# Fitting a minibinder to a Listeria GIY-YIG nuclease family protein

The site on this target, a GIY-YIG nuclease family protein from Listeria, posed a problem of mixed chemistry. Along one helix, leucines and a tryptophan lay among acidic side chains and an arginine. A binder had to cover the greasy groups without stripping water from the neighbouring charges and leaving them unpaired.

Target sequence: MNKNNRKELIRAYKEKAPDAGVYRFISRESGKFLIDNTMDLKGIANKLAFGVKIGAGNMLPPEMAKEAKQYGIETIDFEILEKVDIKPEMTKADIKEENDLLLSLWLERENL

Starting minibinder, 80 residues: MTRAERYRRFYDLVLRHSERAIRFIAAEGGSTPEERRRLAARFVRLVRVKFLKKFGDPEAADRLAARHRRFLEAALRELE

All structures and binding changes described here were computed, not measured at the bench.

In the starting model, two binder helices faced the site. From helix 1, Phe10, Leu13 and His17 lay against the target's leucines, while Arg9 and Arg20 paired with target glutamates. Helix 2 added the hydrophobic Leu39, Phe43 and Leu46 and the basic Arg42, Lys50 and Lys54. Each trial was made on the running best, initially this design, and every replacement was in the binder.

## Trial 1: Gly30Val

Swapped into the starting design, Gly30Val boosted predicted binding and was carried forward. Position 30 sat in a loop, where neither glycine nor valine kept up any contact with the target. Elsewhere, binder Phe43 gained packing against target Leu105, and binder Arg20 stopped packing against target Glu82. Valine restricts the backbone more than glycine does and may have adjusted how the helices sat, but no direct contact explained the gain.

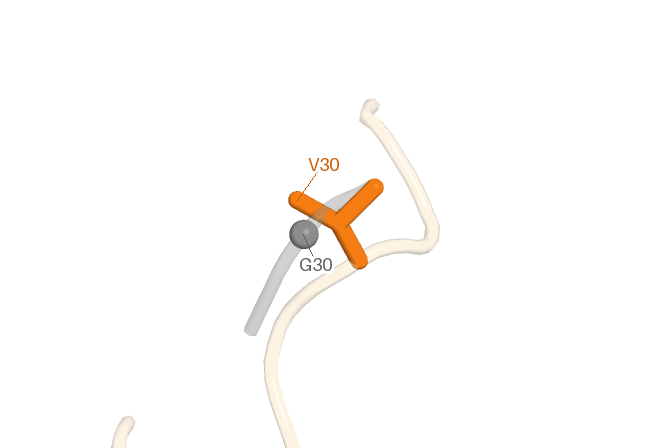
Gly30Val, with the old side chain in gray and the new one in orange; target residues, blue in these close-ups, were too distant to draw. In every panel, a dashed line is a polar contact in that particular model; some don't hold up in repeat predictions, and the text doesn't count them.

## Trial 2: Arg16Gln

The Arg16Gln mutant was predicted to be affinity-neutral and was not kept. Neither side chain at this helix 1 position engaged the target steadily, which suggested that the positive charge contributed little here, despite the acidic surface nearby.

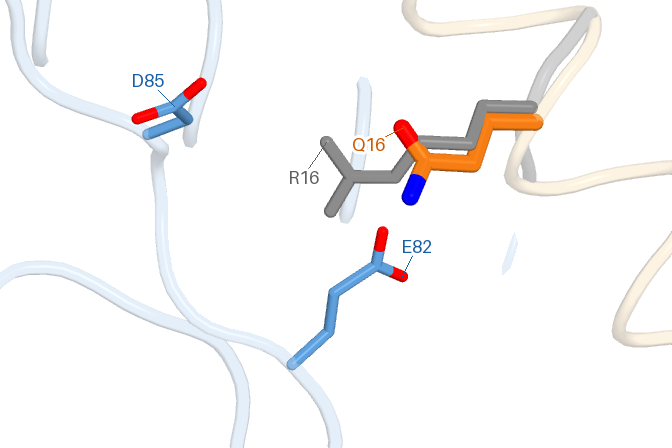
Arg16Gln, with target Glu82 and Asp85.

## Trial 3: Arg9Lys/Ala21Lys/Leu39Val/Lys50Val

Against the target, Arg9Lys/Ala21Lys/Leu39Val/Lys50Val was predicted to perform far worse than the running best and was discarded. No reliable bound arrangement emerged, leaving only the old contacts to interpret.

On binder helix 1, Arg9 had formed a salt bridge with target Glu98, hydrogen-bonded to the backbone of target Asp85 and rested against target Met90, while Ala21 had touched target Arg109. On helix 2, Leu39 had met target Arg109 and Leu112, and Lys50 had lain on target Leu101 while hydrogen-bonding to target Ser104.

Lysine cannot reproduce arginine's spread of hydrogen bonds, a lysine at 21 might have repelled the target arginine, and both valines had less reach. Any of these could have contributed, and the trial did not separate them.

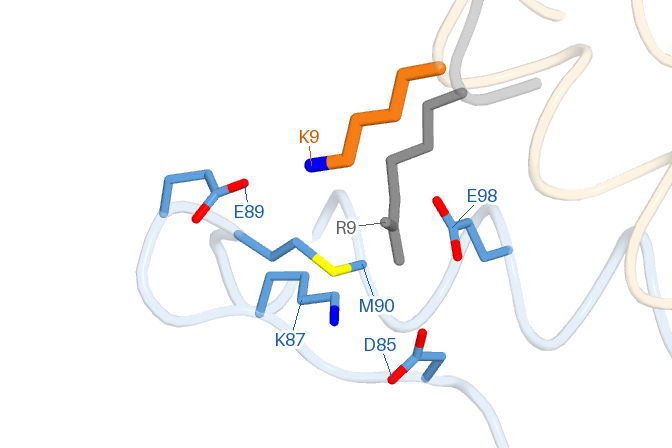
Arg9Lys, with target Asp85, Lys87, Glu89, Met90 and Glu98.

## Trial 4: Phe24Gln

With Phe24Gln, the binder was predicted to grip the target better, so the replacement joined Gly30Val in the running best. The phenylalanine on helix 1 had only grazed target Arg109, whereas glutamine hydrogen-bonded to it. An amide oxygen is a good acceptor for arginine's donors, which plausibly accounted for the improvement. Binder Ile25 also came to rest against that arginine, and binder Arg6 gained a salt bridge with target Asp94.

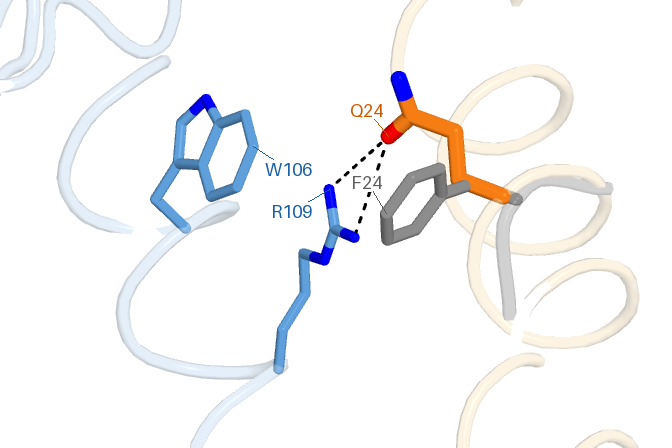
Phe24Gln, with target Trp106 and Arg109.

## Trial 5: Glu35Arg

Introduced into the running best, Glu35Arg left predicted binding essentially unaltered and was set aside. On helix 2, arginine lay against target Leu112, which glutamate had hardly reached, and binder Leu39 gained contact with target Arg109. However, binder Ile25 lost its contact with that same residue, and binder Arg42 lost a hydrogen bond to the backbone of target Glu108. The gains and losses may have cancelled.

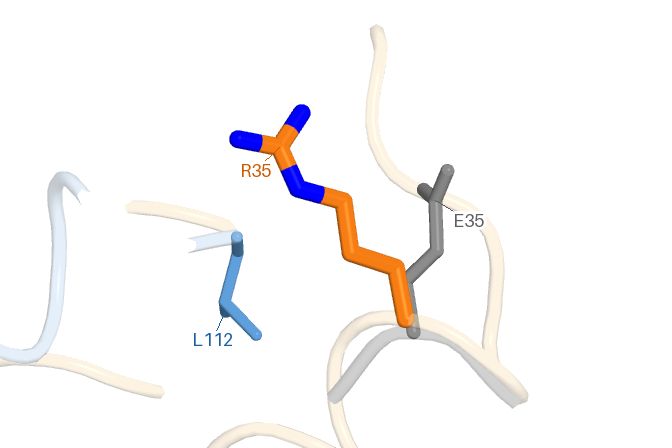
Glu35Arg, with target Leu112.

## Trial 6: Arg20Ala

The prediction classed Arg20Ala as affinity-neutral, and arginine stayed. Although this helix 1 residue had paired with target Glu82 in the starting design, it had no lasting target contact in the running best, and alanine made none either. Binder Ile25 again came away from target Arg109, at no evident cost.

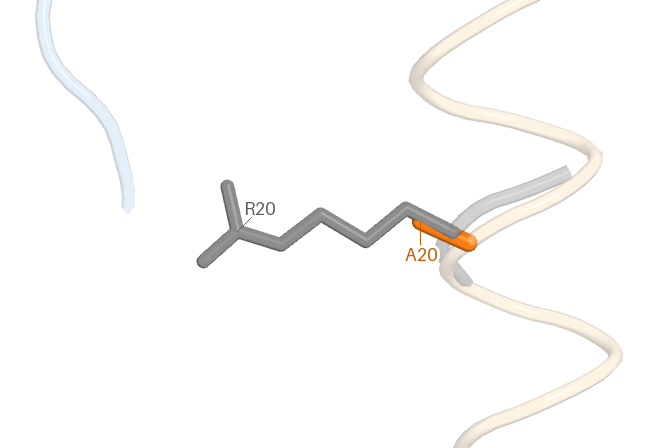
Arg20Ala, with no target residue near enough to draw.

## Trial 7: Phe43Tyr

The Phe43Tyr variant performed on par with the running best in the prediction and was not adopted. From helix 2, phenylalanine had covered target Leu105, Glu108 and Arg109. Tyrosine kept the first two and added a hydrogen bond to the backbone of Leu105, while binder Val14 lost its packing against target Leu101. The new bond may only have repaid the lost packing and the cost of taking a hydroxyl out of water.

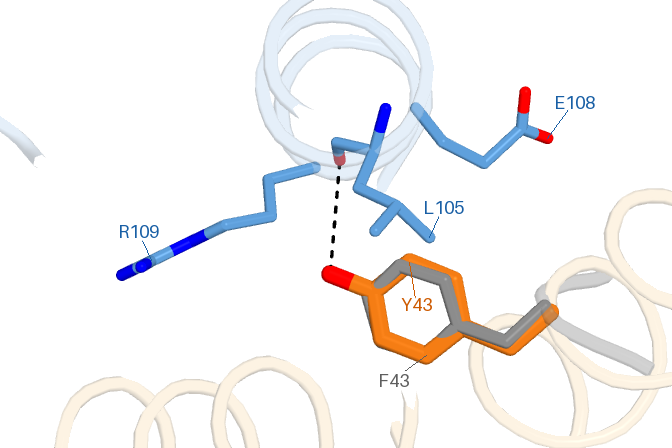
Phe43Tyr, with target Leu105, Glu108 and Arg109.

## Trial 8: Arg6Tyr/Glu35Arg/Phe43Asn/Lys53Glu

With Arg6Tyr/Glu35Arg/Phe43Asn/Lys53Glu, the modelled grip on the target improved, and all four replacements were carried forward. On binder helix 1, Tyr6 exchanged a salt bridge with target Asp94 for a hydrogen bond and packing against the same residue. On helix 2, Arg35 again reached target Leu112, Asn43 gave up the ring's broad contacts and merely brushed target Leu105, and position 53 had no steady target partner before or after.

Elsewhere, binder Arg20 regained packing against target Glu82, while binder Arg9, Val14 and Ile25 lost theirs against target Glu98, Leu101 and Arg109, respectively. No single replacement could be credited, and Glu35Arg had been neutral alone. The result did show that a ring at 43 was dispensable in this combination.

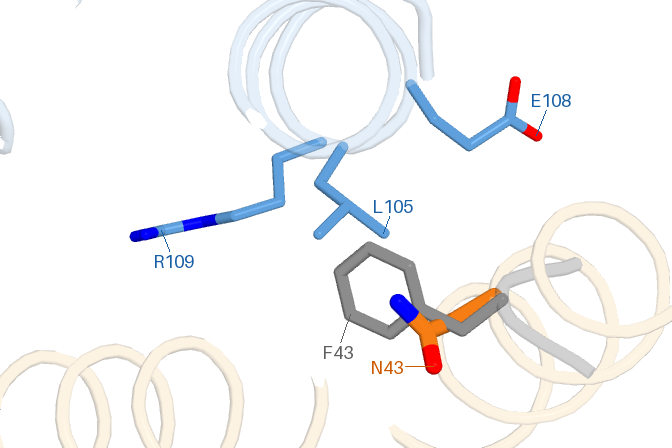
Phe43Asn, with target Leu105, Glu108 and Arg109.

## Trial 9: His17Tyr

Swapped into the running best, His17Tyr severely impaired predicted binding and was dropped. On helix 1, histidine had served both sides of the site's chemistry, hydrogen-bonding to target Glu82 while its ring lay against target Leu105 and Trp106. The variant could not be placed on the target with confidence. Tyrosine was probably too long to make the same hydrogen bond within the same space.

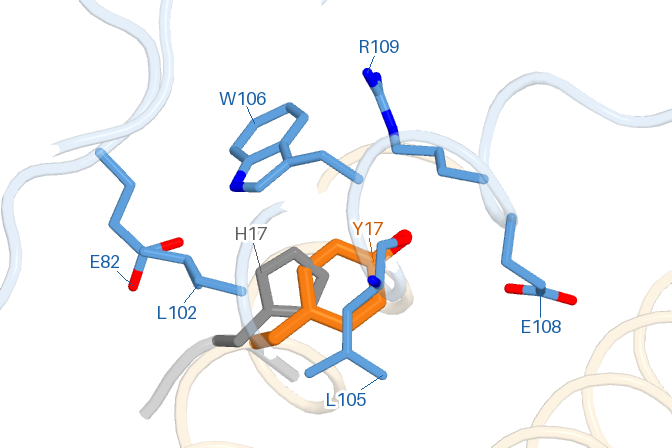
His17Tyr, with target residues including Glu82, Leu105 and Trp106.

## Trial 10: Met1Phe/Arg9Lys/Leu13Ala/His17Tyr

The Met1Phe/Arg9Lys/Leu13Ala/His17Tyr mutant was computed to be strongly affinity-reducing and was rejected. It gave no dependable complex. Beforehand, binder Met1, in the terminal loop, had touched target Glu89, binder Arg9 had linked target Asp85, Met90 and Glu98, and binder Leu13 had nestled among target Glu98, Leu101 and Leu102. Alanine would likely have left a gap there, but His17Tyr alone had already caused a large loss, so the other three replacements could not be judged.

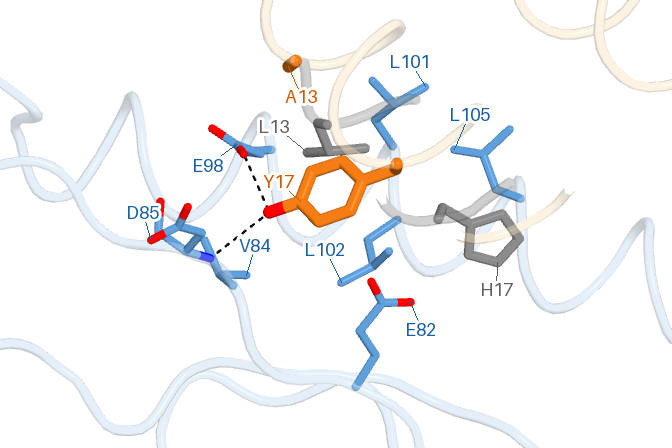
His17Tyr and Leu13Ala, with target residues including Glu82, Glu98, Leu101, Leu102 and Leu105.

## Trial 11: Val14Asn

Against the target, Val14Asn was predicted to perform far worse than the running best, so valine remained. This helix 1 residue had only skimmed target Leu101 and Leu105, yet the variant had no well-defined binding position. Such light contacts did not explain so large an effect. Asparagine may have weakened the helix or put an unsatisfied amide in greasy surroundings.

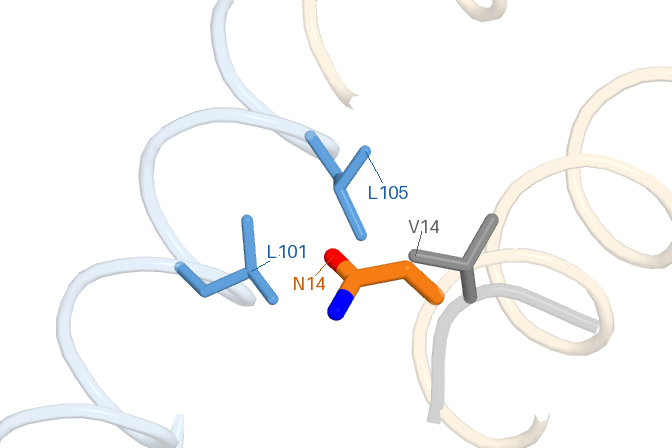
Val14Asn, with target Leu101 and Leu105.

## Trial 12: Arg16Tyr

With Arg16Tyr, the binder was expected to grip the target far worse, and the replacement was not kept. Arginine by now made glancing contact with target Glu82 and Asp85, whereas tyrosine found no steady partner. Binder Arg20 and Arg35 also lost their packing against target Glu82 and Leu112, respectively. Since glutamine had been tolerated in an earlier background, the bulky ring seemed a likelier cause than the missing charge, though the contacts left this unsettled.

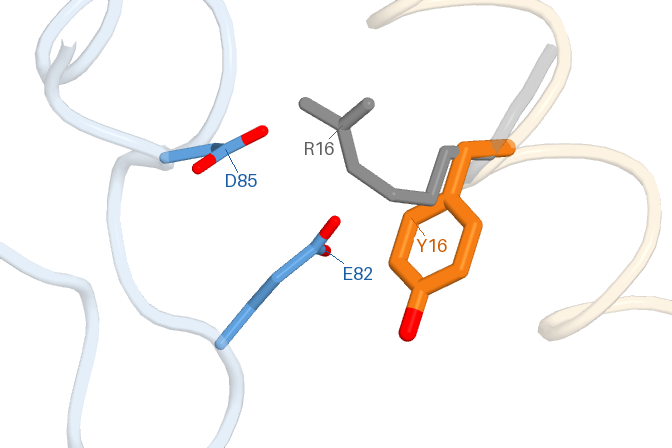
Arg16Tyr, with target Glu82 and Asp85.

## Trial 13: Arg20Lys

Placed in the running best, Arg20Lys made no appreciable difference to predicted binding and was not adopted. Arginine had lain against target Glu82 and Trp106, while lysine only brushed these and target Leu81. Together with the earlier alanine result, this suggested that position 20 contributed little even when it reached the target.

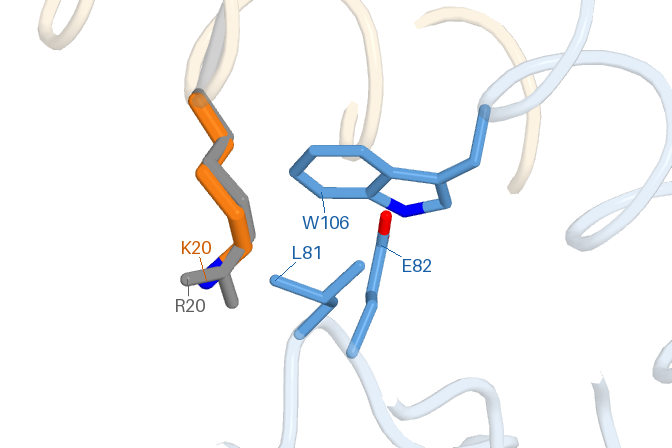
Arg20Lys, with target Leu81, Glu82 and Trp106.

## Trial 14: Phe10Leu

The prediction classed Phe10Leu as strongly affinity-reducing, and phenylalanine stayed. Its ring, on helix 1, had covered target Leu101, and with leucine no trustworthy docking emerged. Hydrophobicity alone was apparently insufficient. The ring's size or flat shape may have been needed to meet the target or to brace the binder's own fold.

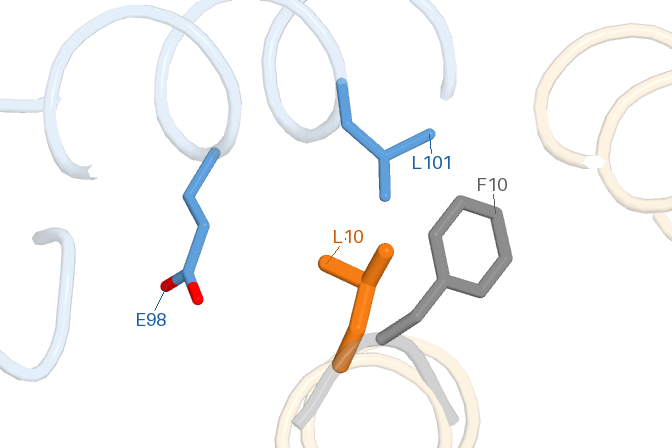
Phe10Leu, with target Glu98 and Leu101.

## Trial 15: Leu39Ala

The Leu39Ala variant was modelled as performing on par with the running best and was not carried forward. Shortening this helix 2 side chain removed its contact with target Leu112, and binder Arg35 lost its hold on that residue too. Covering the target's terminal leucine therefore seemed to matter little, perhaps because chain ends tend to be mobile.

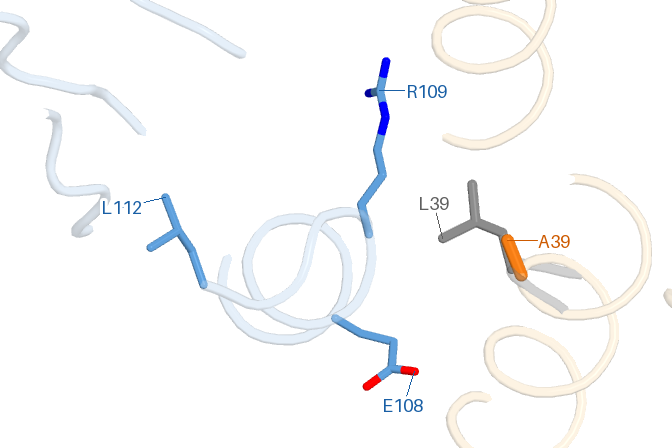
Leu39Ala, with target Glu108, Arg109 and Leu112.

## Trial 16: Leu13Asn

With Leu13Asn, the predicted grip was far worse, and the replacement was discarded. Leucine on helix 1 had fitted against target Glu98, Leu101 and Leu102. In the variant the binder shifted on the target, and Asn13 lay against target Glu108 instead. A small polar amide was probably a poor match for the leucine patch, removing an anchor that had held the helix in place.

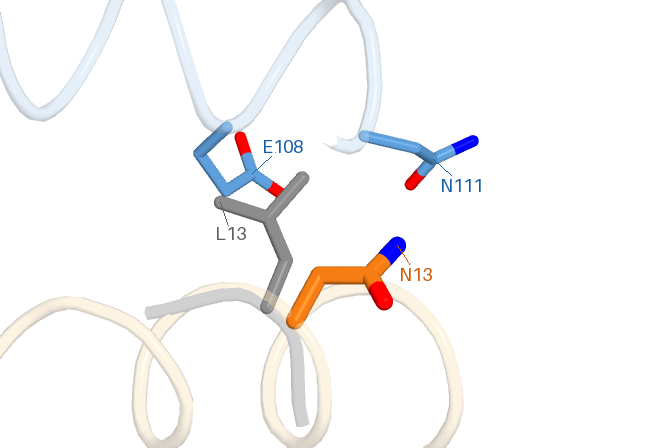
Leu13Asn, with target Glu108 and Asn111.

## The final design and what the target wanted

The overall best came from trial 8 and carried Arg6Tyr/Phe24Gln/Gly30Val/Glu35Arg/Phe43Asn/Lys53Glu. It was predicted to bind far better than the starting design, with a confidently modelled interface.

Final sequence: MTRAEYYRRFYDLVLRHSERAIRQIAAEGVSTPERRRRLAARNVRLVRVKFLEKFGDPEAADRLAARHRRFLEAALRELE

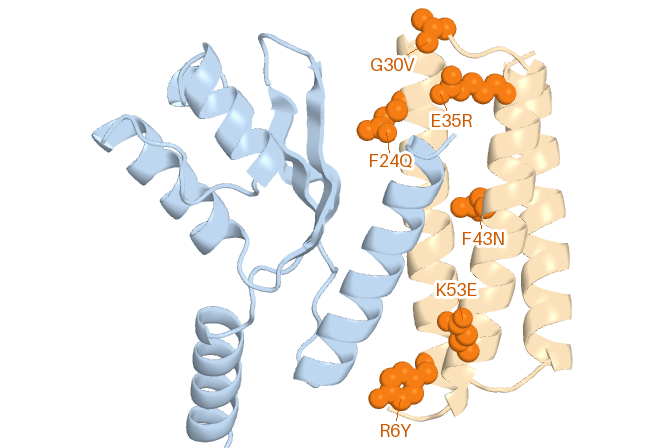
The whole final complex, with the target in pale blue, the binder in pale orange and the side chains that differed from the start as orange spheres.

The predictions favored a closely fitted core on binder helix 1: a phenylalanine ring at 10 over target Leu101, a leucine at 13 against target Leu101 and Leu102, a nonpolar valine at 14, and a compact histidine at 17 joining target Glu82 to the Leu105 and Trp106 surface.

Around that core, they favored polar partners for the target's charges, most clearly binder Gln24 for target Arg109. The final design also paired binder Arg9, Arg42 and Lys54 with target Glu98, Glu108 and Glu97, respectively, and binder Tyr6 with target Asp94, although none of these was tested alone. Valine was preferred to glycine at loop position 30, while binder positions 20, 35, 39 and 43 tolerated the single replacements tried.

The changes to avoid, by these predictions, were asparagine at 13 or 14, leucine in place of the ring at 10, and tyrosine at 16 or 17. The favored binder preserved the shape and hydrophobicity of helix 1 over the target's leucines and offered hydrogen bonds to the charges around them.